Researcher: How does a binder hold on to a surface where greasy side chains lie interleaved with charged ones? It has to cover the nonpolar patches without stranding the polar groups beside them. That is the problem posed by the strands and loops of this site on an Ig-like domain-containing protein from Chelicerata.

The target sequence is: MNLPCDIQSTIPDDEVYLVLWYKDEIAMPIYSLDARRGKLGQARHASSEELTGRSFFSAKEHPAVLQIDRISLDDEGIYRCRVDFKKARTRHSAILVTVVGK

The starting binder, a nanobody, is: QVQLVQSGGGLVQAGGSLRLSCAASVRLSSLLLMGWYRQAPGKQRELVADINDEGSPLYADSGKGRFTISRDNAKNTVYLQMNRLKPEDTAVYYCHALPKRDLFSNAWGQGTQVTVSS

Here is the predicted structure of the unmutated complex.
């Protein structure tokens, strides 16, 4: 499953500061990309225990993508992407995921 | 462990204003995000507003244009100014924080009742 998130700033010479992914209304993030200490290529990635070993946020693509493997019904819900920039206003977006079984 | 102590809230008539406060047991510079969630009876807890460690706010649509979040680093306190309150703003309001060291270790305040009468 690939969840898109646009991490391009509308302001020239701006940089991504932080990307946080949330599921539903849960306040604890499920995935983080932390670029606070460096460039996007040096950013630190972390995932919740539920996503450990089966998730990765790829910033190489346009738009950027949170990849989640081995999908189950428990992965259904609303996924929210929050992007903090160094200059631009925080961007957020939401994606509804439904898992269809056979 | 980060401890959050809330103050403010109470009963107010529609159109009124309230300011919520949340004091952290640590310097705000050690927190990535601090903000407010609310929970009405029978509903899930929802984001109201938060503010990052550089002072950039994010507002949920429900309070956009009416609510203002701010920080006072000297007092280790975050404020939520709520103006033009409506009966649908009635809820328990919870302060929330994410530490910089561990984004998967979050802290909650004790909750503050806000009641808006028509």
């Amino acid at each position: 499953m690939n969840l898109p998130c646009d991490i391009q700033s509308t302001i020239p010479d701006d940089e991504v500061y932080l990307v946080l992914w949330y599921k539903d209304e849960i306040a604890m993030p499920i995935y983080s990309l932390d670029a606070r200490r460096g460039k996007l290529g040096q950013a630190r990635h972390a995932s919740s225990e539920e996503l450990t070993g089966r998730s990765f946020f790829s910033a190489k693509e346009h738009p950027a993508v949170l990849q989640i493997d081995r999908i189950s019904l428990d992965d259904e819900g609303i996924y929210r992407c929050r992007v903090d920039f160094k200059k631009a206003r925080t961007r957020h977006s939401a994606i509804l995921v439904t898992v269809v079984g056979k | 462990q980060v401890q959050l102590v809330q103050s403010g809230g109470g009963l107010v008539q529609a159109g009124g204003s309230l300011r919520l406060s949340c004091a952290a047991s640590v310097r705000l510079s050690s927190l990535l995000l601090m903000g407010w969630y609310r929970q009405a009876p029978g509903k899930q807890r929802e984001l109201v507003a938060d503010i990052n460690d550089e002072g950039s706010p994010l507002y949920a649509d429900s309070g956009k244009g009416r609510f203002t979040i701010s920080r006072d680093n000297a007092k280790n306190t975050v404020y939520l100014q709520m103006n033009r309150l409506k009966p649908e703003d009635t809820a328990v309001y919870y302060c929330h924080a994410l530490p910089k060291r561990d984004l998967f270790s979050n802290a909650w305040g004790q909750g503050t009742q806000v009641t808006v009468s028509s």

Modeller: All structures and binding effects here are predictions, and none of these binders has been made or tested. Numbering runs sequentially along each chain, with no antibody scheme.

At the start, the binder's CDR2 faces the target's Tyr17, Arg82, Asp84, Thr90 and His92, while CDR1 touches Leu18, Arg36 and Arg82. CDR3 reaches Arg36 and the target stretches from Ala27 to Ile30 and Ala46 to Ser48. Each mutant is built on the current lead and compared with it.

Researcher: What happens with Leu98 to Tyr, in the binder's CDR3?

Modeller: The modelled interaction gets much weaker. Leu98 rests against the target's Pro29, whereas the tyrosine mutant has no reliable docked position. A longer, rigid ring may not fit there.

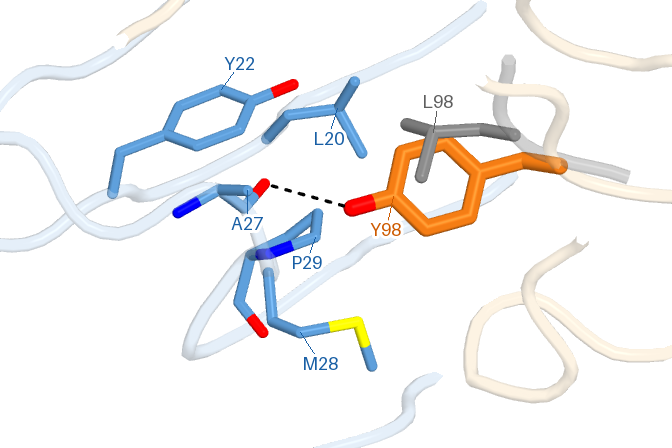
Leu98 to Tyr near the target's Ala27, Met28 and Pro29, with the old side chain gray, the new one orange and target residues blue. In every panel, a dashed line is a polar contact in that particular model; the description keeps to bonds found in a majority of the models.

Researcher: And Lys100 to Tyr with Phe104 to Leu, both in CDR3?

Modeller: Again the modelled interaction is far weaker. In the lead, Lys100 lies against the target's Arg36 and makes a backbone hydrogen bond with it, while Phe104 covers target residues 28 to 30 and 46 to 48. The mutant cannot be placed with confidence. Losing that broad ring is a plausible cause, but the two mutations can't be separated.

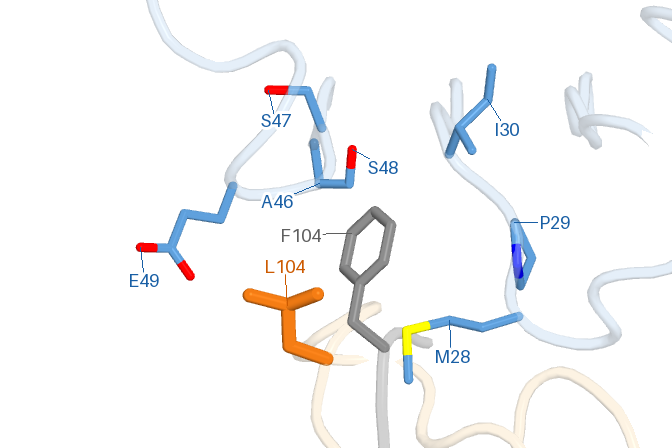
Phe104 to Leu beside the target's Met28 to Ile30 and Ala46 to Glu49.

Researcher: What about Leu32 to Ala, in CDR1?

Modeller: That strengthens the modelled interaction, and the mutant becomes the current lead. The leucine leans on the target's Leu18 and Arg36, while alanine only grazes Arg36. Elsewhere, though, the binder's Asn52 now packs against Asp84, Ser56 hydrogen-bonds to the Thr90 backbone, and Phe104 reaches the target's Ser32. Removing bulk may let the rest of the binder settle more closely.

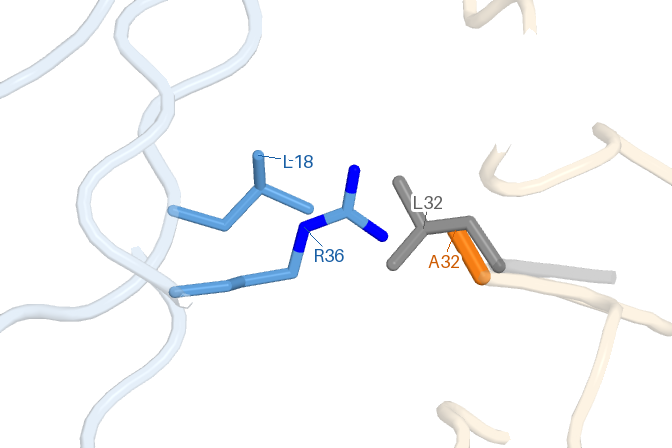
Leu32 to Ala next to the target's Leu18 and Arg36.

Researcher: How does Leu58 to Gly, in CDR2, fare?

Modeller: It leaves the modelled interaction much weaker. Leu58 sits against the target's His92, which glycine hardly reaches. The binder's Leu103 picks up Asp34, but its Asp53 loses a hydrogen bond to Tyr17. The leucine probably both covers the target strand and steadies CDR2.

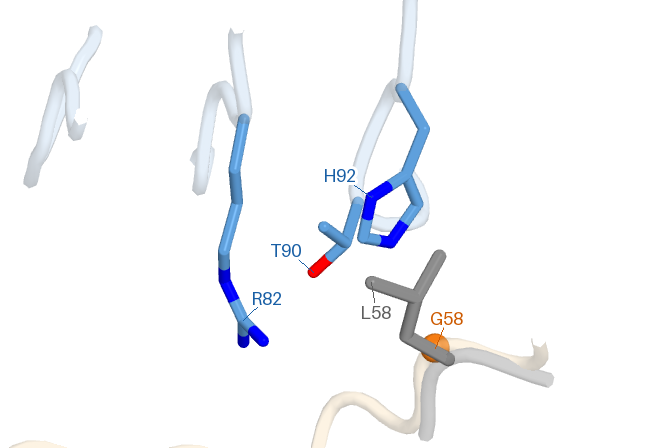
Leu58 to Gly opposite the target's Arg82, Thr90 and His92.

Researcher: Suppose Leu33 to Ile in CDR1 comes with Leu98 to Lys.

Modeller: The modelled interaction weakens sharply. The lead's Leu33 contacts the target's Arg82 and its Leu98 contacts Pro29, but the mutant finds no convincing pose. Isoleucine branches closer to the backbone, and lysine brings charge to a nonpolar contact. Either could be responsible.

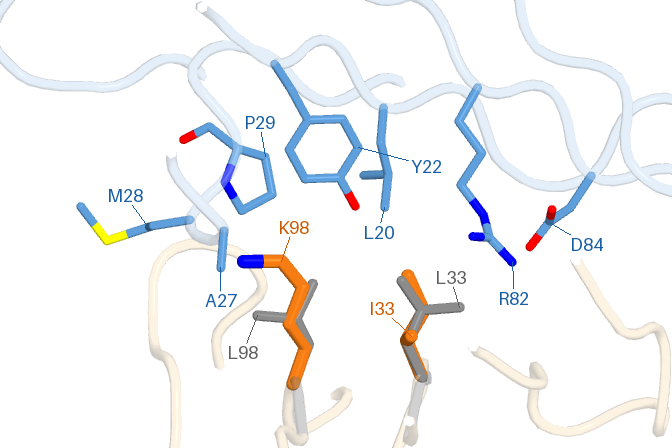
Leu33 to Ile and Leu98 to Lys, laid onto the earlier design's pose, near the target's Leu20, Pro29 and Arg82.

Researcher: What do Phe104 to Pro and Asn106 to Lys do in CDR3?

Modeller: They make the modelled interaction much weaker. Phe104 spans the target's Pro29 to Ser32 and Ala46 to Ser48, and Asn106 touches Met28. How the mutant would dock is uncertain. Proline offers far less surface and restricts the backbone, although the lysine may contribute too.

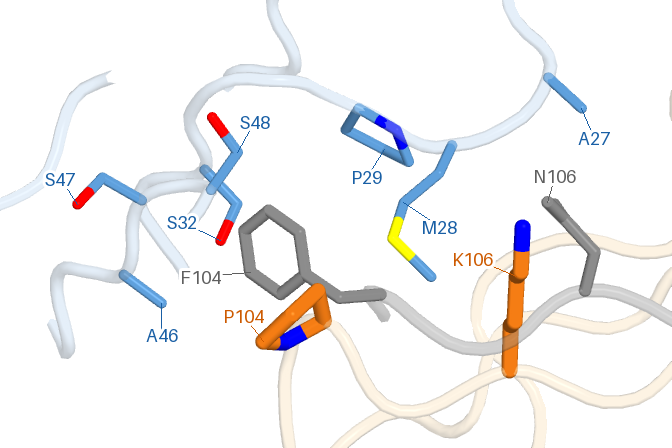
Phe104 to Pro and Asn106 to Lys by the target's Met28, Pro29, Ser32 and Ala46 to Ser48.

Researcher: And Leu33 to Gln with Ser56 to Leu, in CDR2?

Modeller: A far weaker modelled interaction results, with no dependable pose. Glutamine puts a polar amide where Leu33 meets the target's Arg82, and leucine lacks the hydroxyl with which Ser56 can hydrogen-bond to Thr90. The pair doesn't reveal which matters more.

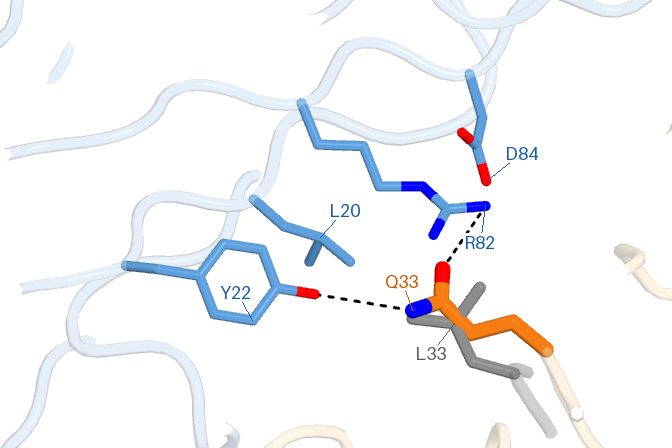
Leu33 to Gln among the target's Leu20, Tyr22, Arg82 and Asp84.

Researcher: What comes of Lys100 to Ala with Ser105 to Lys, also in CDR3?

Modeller: The modelled interaction gets stronger, so both mutations join Ala32 in the current lead. Ala100 keeps the backbone hydrogen bond with the target's Arg36 and gives up the packing against it. Removing a positive charge beside an arginine may help. Neither residue at 105 has a steady target contact, so its share is unknown.

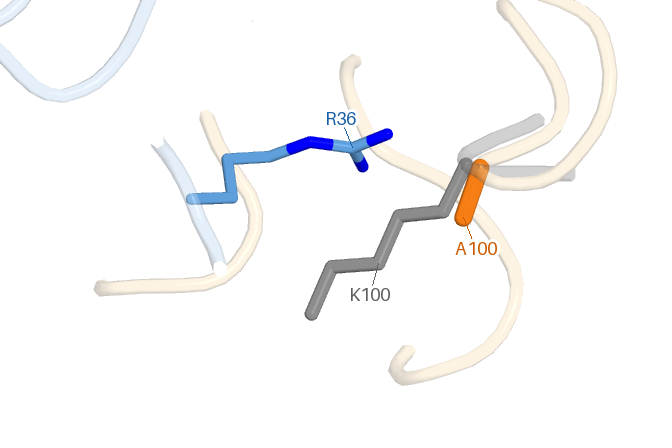
Lys100 to Ala beside the target's Arg36.

Researcher: How about Leu33 to Ile together with Asn52 to Gly, in CDR2?

Modeller: This pair weakens the modelled interaction. Ile33 still packs against the target's Arg82, but Gly52 loses the asparagine's hydrogen bond to Asp84 and only brushes Arg82. The binder's Asp53 also lets go of Tyr17, while Ser56 gains contact with Arg89. That suggests a disrupted polar network, without clearing the isoleucine.

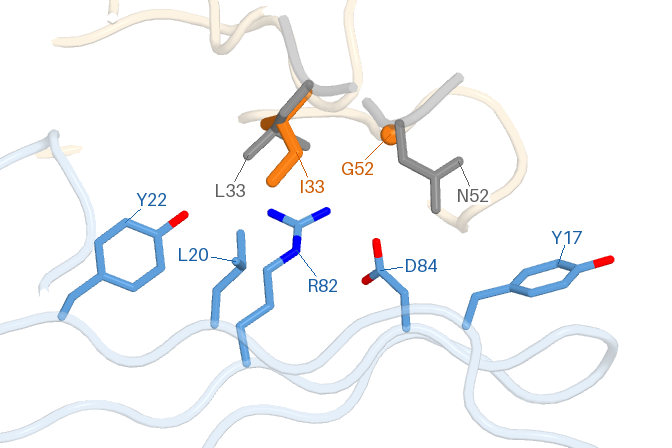
Leu33 to Ile and Asn52 to Gly near the target's Tyr17, Arg82 and Asp84.

Researcher: What does Ala32 to Ser do in the binder's CDR1?

Modeller: The modelled interaction becomes much weaker. Alanine grazes the target's Arg36, and serine grazes both that and Leu18, which hardly explains so large an effect. Elsewhere, Ser56 loses a hydrogen bond to Thr90, Phe104 leaves the target's Ser32, and the binder's Arg101 nears the like-charged Arg37. The hydroxyl may shift how the binder sits.

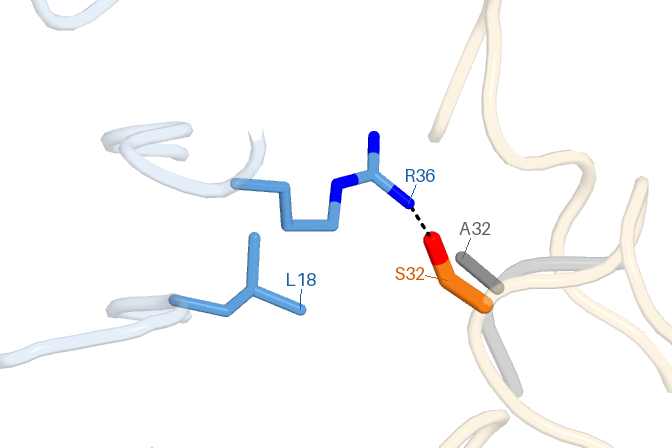
Ala32 to Ser alongside the target's Leu18 and Arg36.

Researcher: And Phe104 to Val on its own?

Modeller: It greatly weakens the modelled interaction. Phenylalanine bridges the target's 29 to 32 and 46 to 48 stretches, while valine keeps no steady contact. The binder's Leu33 gains Leu20 and its Asp53 forms a salt bridge with Arg36, but Ser56 loses a hydrogen bond to Thr90. Being hydrophobic is apparently not enough at 104, where reach seems to matter.

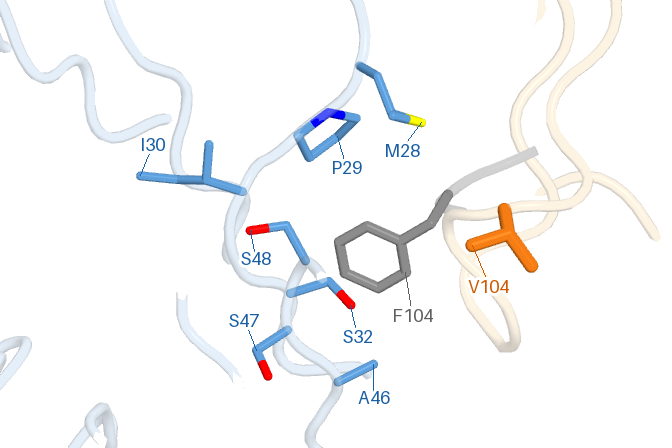
Phe104 to Val facing the target's Pro29, Ile30, Ser32 and Ala46 to Ser48.

Researcher: What if Leu58 to Gly is combined with Leu103 to Ala, in CDR3?

Modeller: The modelled interaction is far weaker. In this lead, Leu58 covers the target's Arg82, Thr90 and His92, and Leu103 skims residues including Leu18, Leu20 and Asp34. The mutant has no trustworthy pose. Gly58 was already costly alone, so this says little about Ala103.

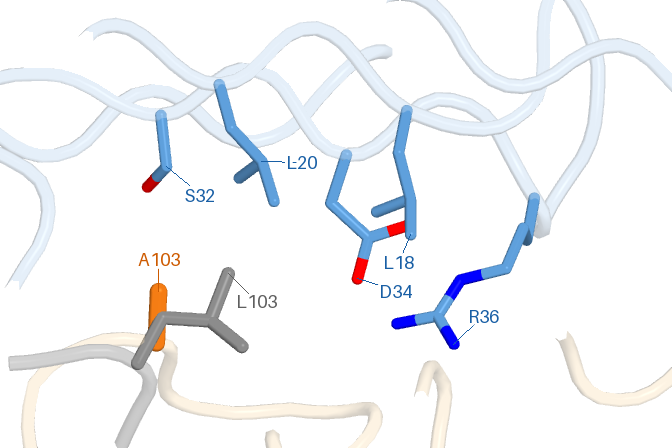
Leu103 to Ala near the target's Leu18, Leu20, Ser32, Asp34 and Arg36.

Researcher: What about Ala100 to Trp with Phe104 to Tyr?

Modeller: Together they give a stronger modelled interaction, and both pass into the current lead. In place of alanine's backbone hydrogen bond, Trp100 lies across the target's Tyr17, Leu18, Asp34 and Arg36. Tyr104 keeps much of the phenylalanine's packing and adds hydrogen bonds to the target's Ser32 side chain and the backbones of Ser32 and Ala46. The binder's Asn52 also gains a hydrogen bond to Tyr17, though Asp53 stops packing against it. Both rings combine a flat face with a polar group, which plausibly suits this mixed surface, but neither can take sole credit.

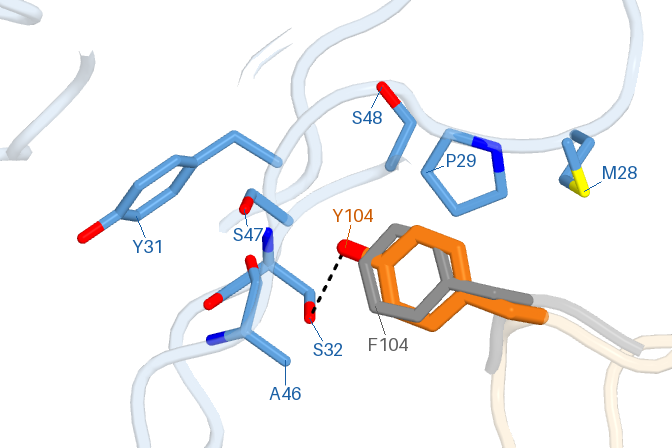
Phe104 to Tyr between the target's Met28, Pro29, Ser32 and Ala46 to Ser48.

Researcher: How does Tyr104 to Asn compare?

Modeller: The modelled interaction gets weaker. Asparagine hydrogen-bonds to the target's Ser32 and the Pro29 backbone, but the ring's packing is gone. The binder's Ser56 loses its bonds to Thr90, although Glu54 gains a salt bridge with Lys86. Hydrogen bonding alone doesn't seem to replace the aromatic surface.

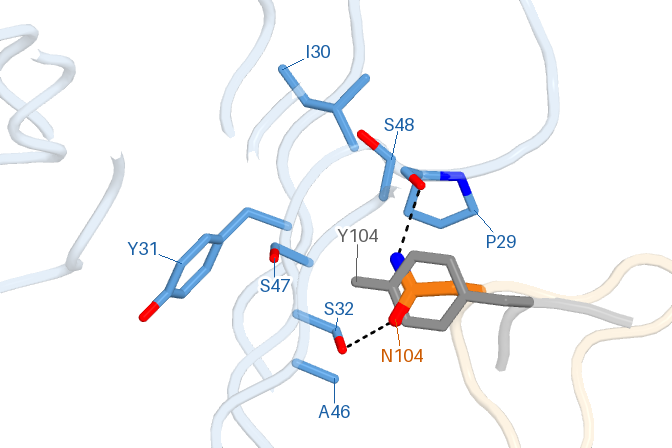
Tyr104 to Asn by the target's Pro29 to Ser32 and Ala46 to Ser48.

Researcher: And Asp50 to Gln with Leu58 to Phe, both in CDR2?

Modeller: There the modelled interaction is much weaker. Asp50 forms a salt bridge with the target's Arg82, while neutral glutamine holds no steady contact. Phe58 keeps His92 but trades Thr90 for Arg80, and the binder's Asn52, Asp53 and Trp100 all lose interactions with Tyr17. The missing charge, the larger ring or both may displace the loop.

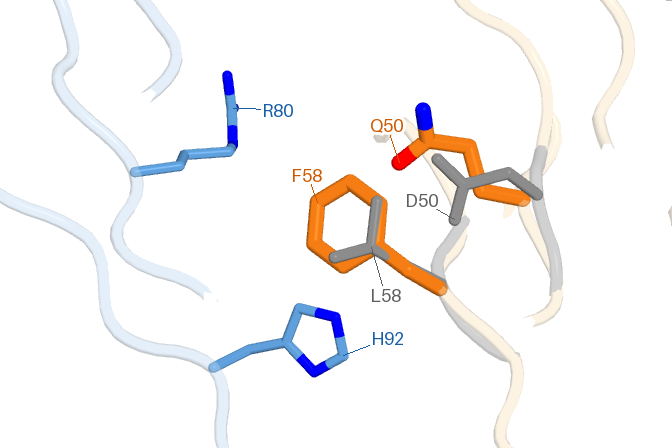
Asp50 to Gln and Leu58 to Phe near the target's Arg80 and His92, with the old binder laid onto the new pose.

Researcher: What happens with Trp100 to Glu and Leu103 to Met?

Modeller: The pair weakens the modelled interaction greatly. Glu100 keeps contact with the target's Arg36 and forms a salt bridge with Arg37, but abandons Tyr17, Leu18 and Asp34. Met103 packs against Leu20, which leucine only skims. The binder's Asp53 gains a salt bridge with Arg36, while Asn52 and Ser56 lose hydrogen bonds. The new charge pairs don't appear to repay the lost coverage, though methionine's part is unresolved.

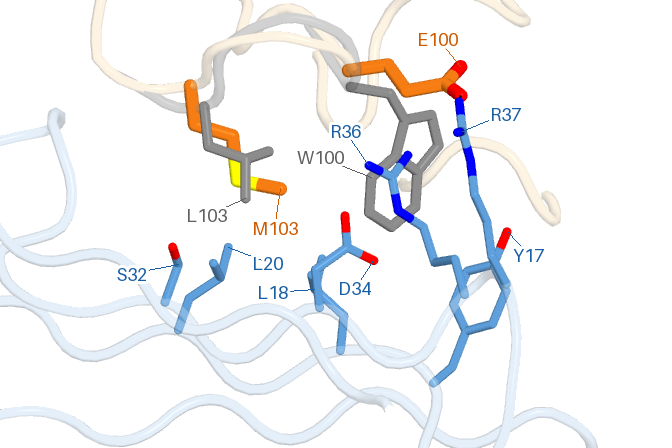
Trp100 to Glu and Leu103 to Met near the target's Tyr17, Leu18, Leu20, Asp34, Arg36 and Arg37.

Researcher: And Ser56 to Phe with Asn106 to Pro?

Modeller: The modelled interaction is essentially unchanged, and the current lead stays. Phe56 swaps serine's hydrogen bonds to the target's Thr90 for packing along Lys87, Ala88 and Arg89. Pro106 touches Met28 as asparagine does, and the binder's Glu54 gains a salt bridge with Lys86. Gains and losses may roughly cancel.

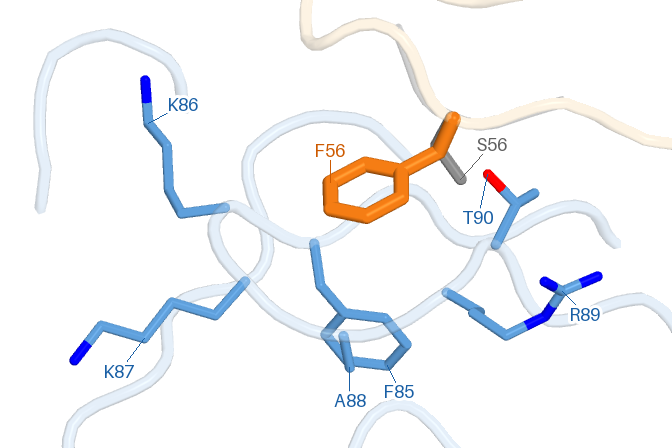
Ser56 to Phe beside the target's Phe85 to Thr90.

Researcher: Which design is best overall?

Modeller: The one carrying Leu32 to Ala, Lys100 to Trp, Phe104 to Tyr and Ser105 to Lys. Its modelled interaction is far stronger than the starting binder's, and its interface is confidently predicted.

Its sequence is: QVQLVQSGGGLVQAGGSLRLSCAASVRLSSLALMGWYRQAPGKQRELVADINDEGSPLYADSGKGRFTISRDNAKNTVYLQMNRLKPEDTAVYYCHALPWRDLYKNAWGQGTQVTVSS

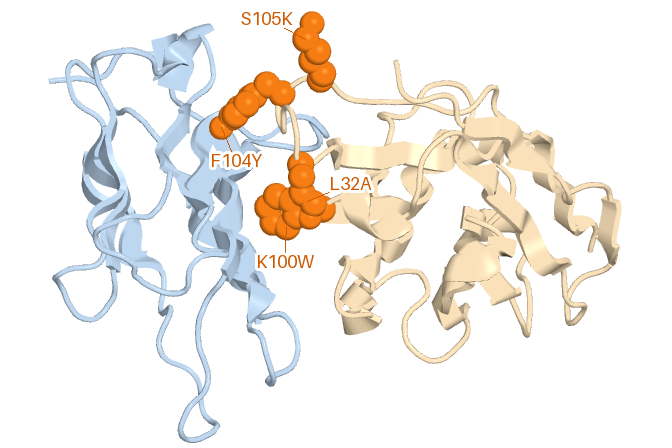
The final complex, with the target pale blue, the binder pale orange and the side chains that differ from the start as orange spheres.

Researcher: So what does this target want from a binder?

Modeller: The predictions favor an aromatic ring at binder position 104, between the target's Pro29, Ser32 and Ala46 to Ser48. The best design pairs tyrosine there with Trp100 over Tyr17, Leu18 and Arg36. They also favor small, nonpolar alanine at 32, leucine at 58 against His92, and leucine at 98 against Pro29.

On evidence from paired mutations, they favor keeping Leu33 and Asp50 at the target's Arg82 and Asn52 at Asp84, within a CDR2 that hydrogen-bonds to Tyr17. Positions 56 and 106 tolerate at least one joint change. The predictions disfavor small side chains at 104, glycine at 58, tyrosine at 98 and serine at 32, and a new salt bridge is no assurance of a stronger modelled interaction when packing is lost.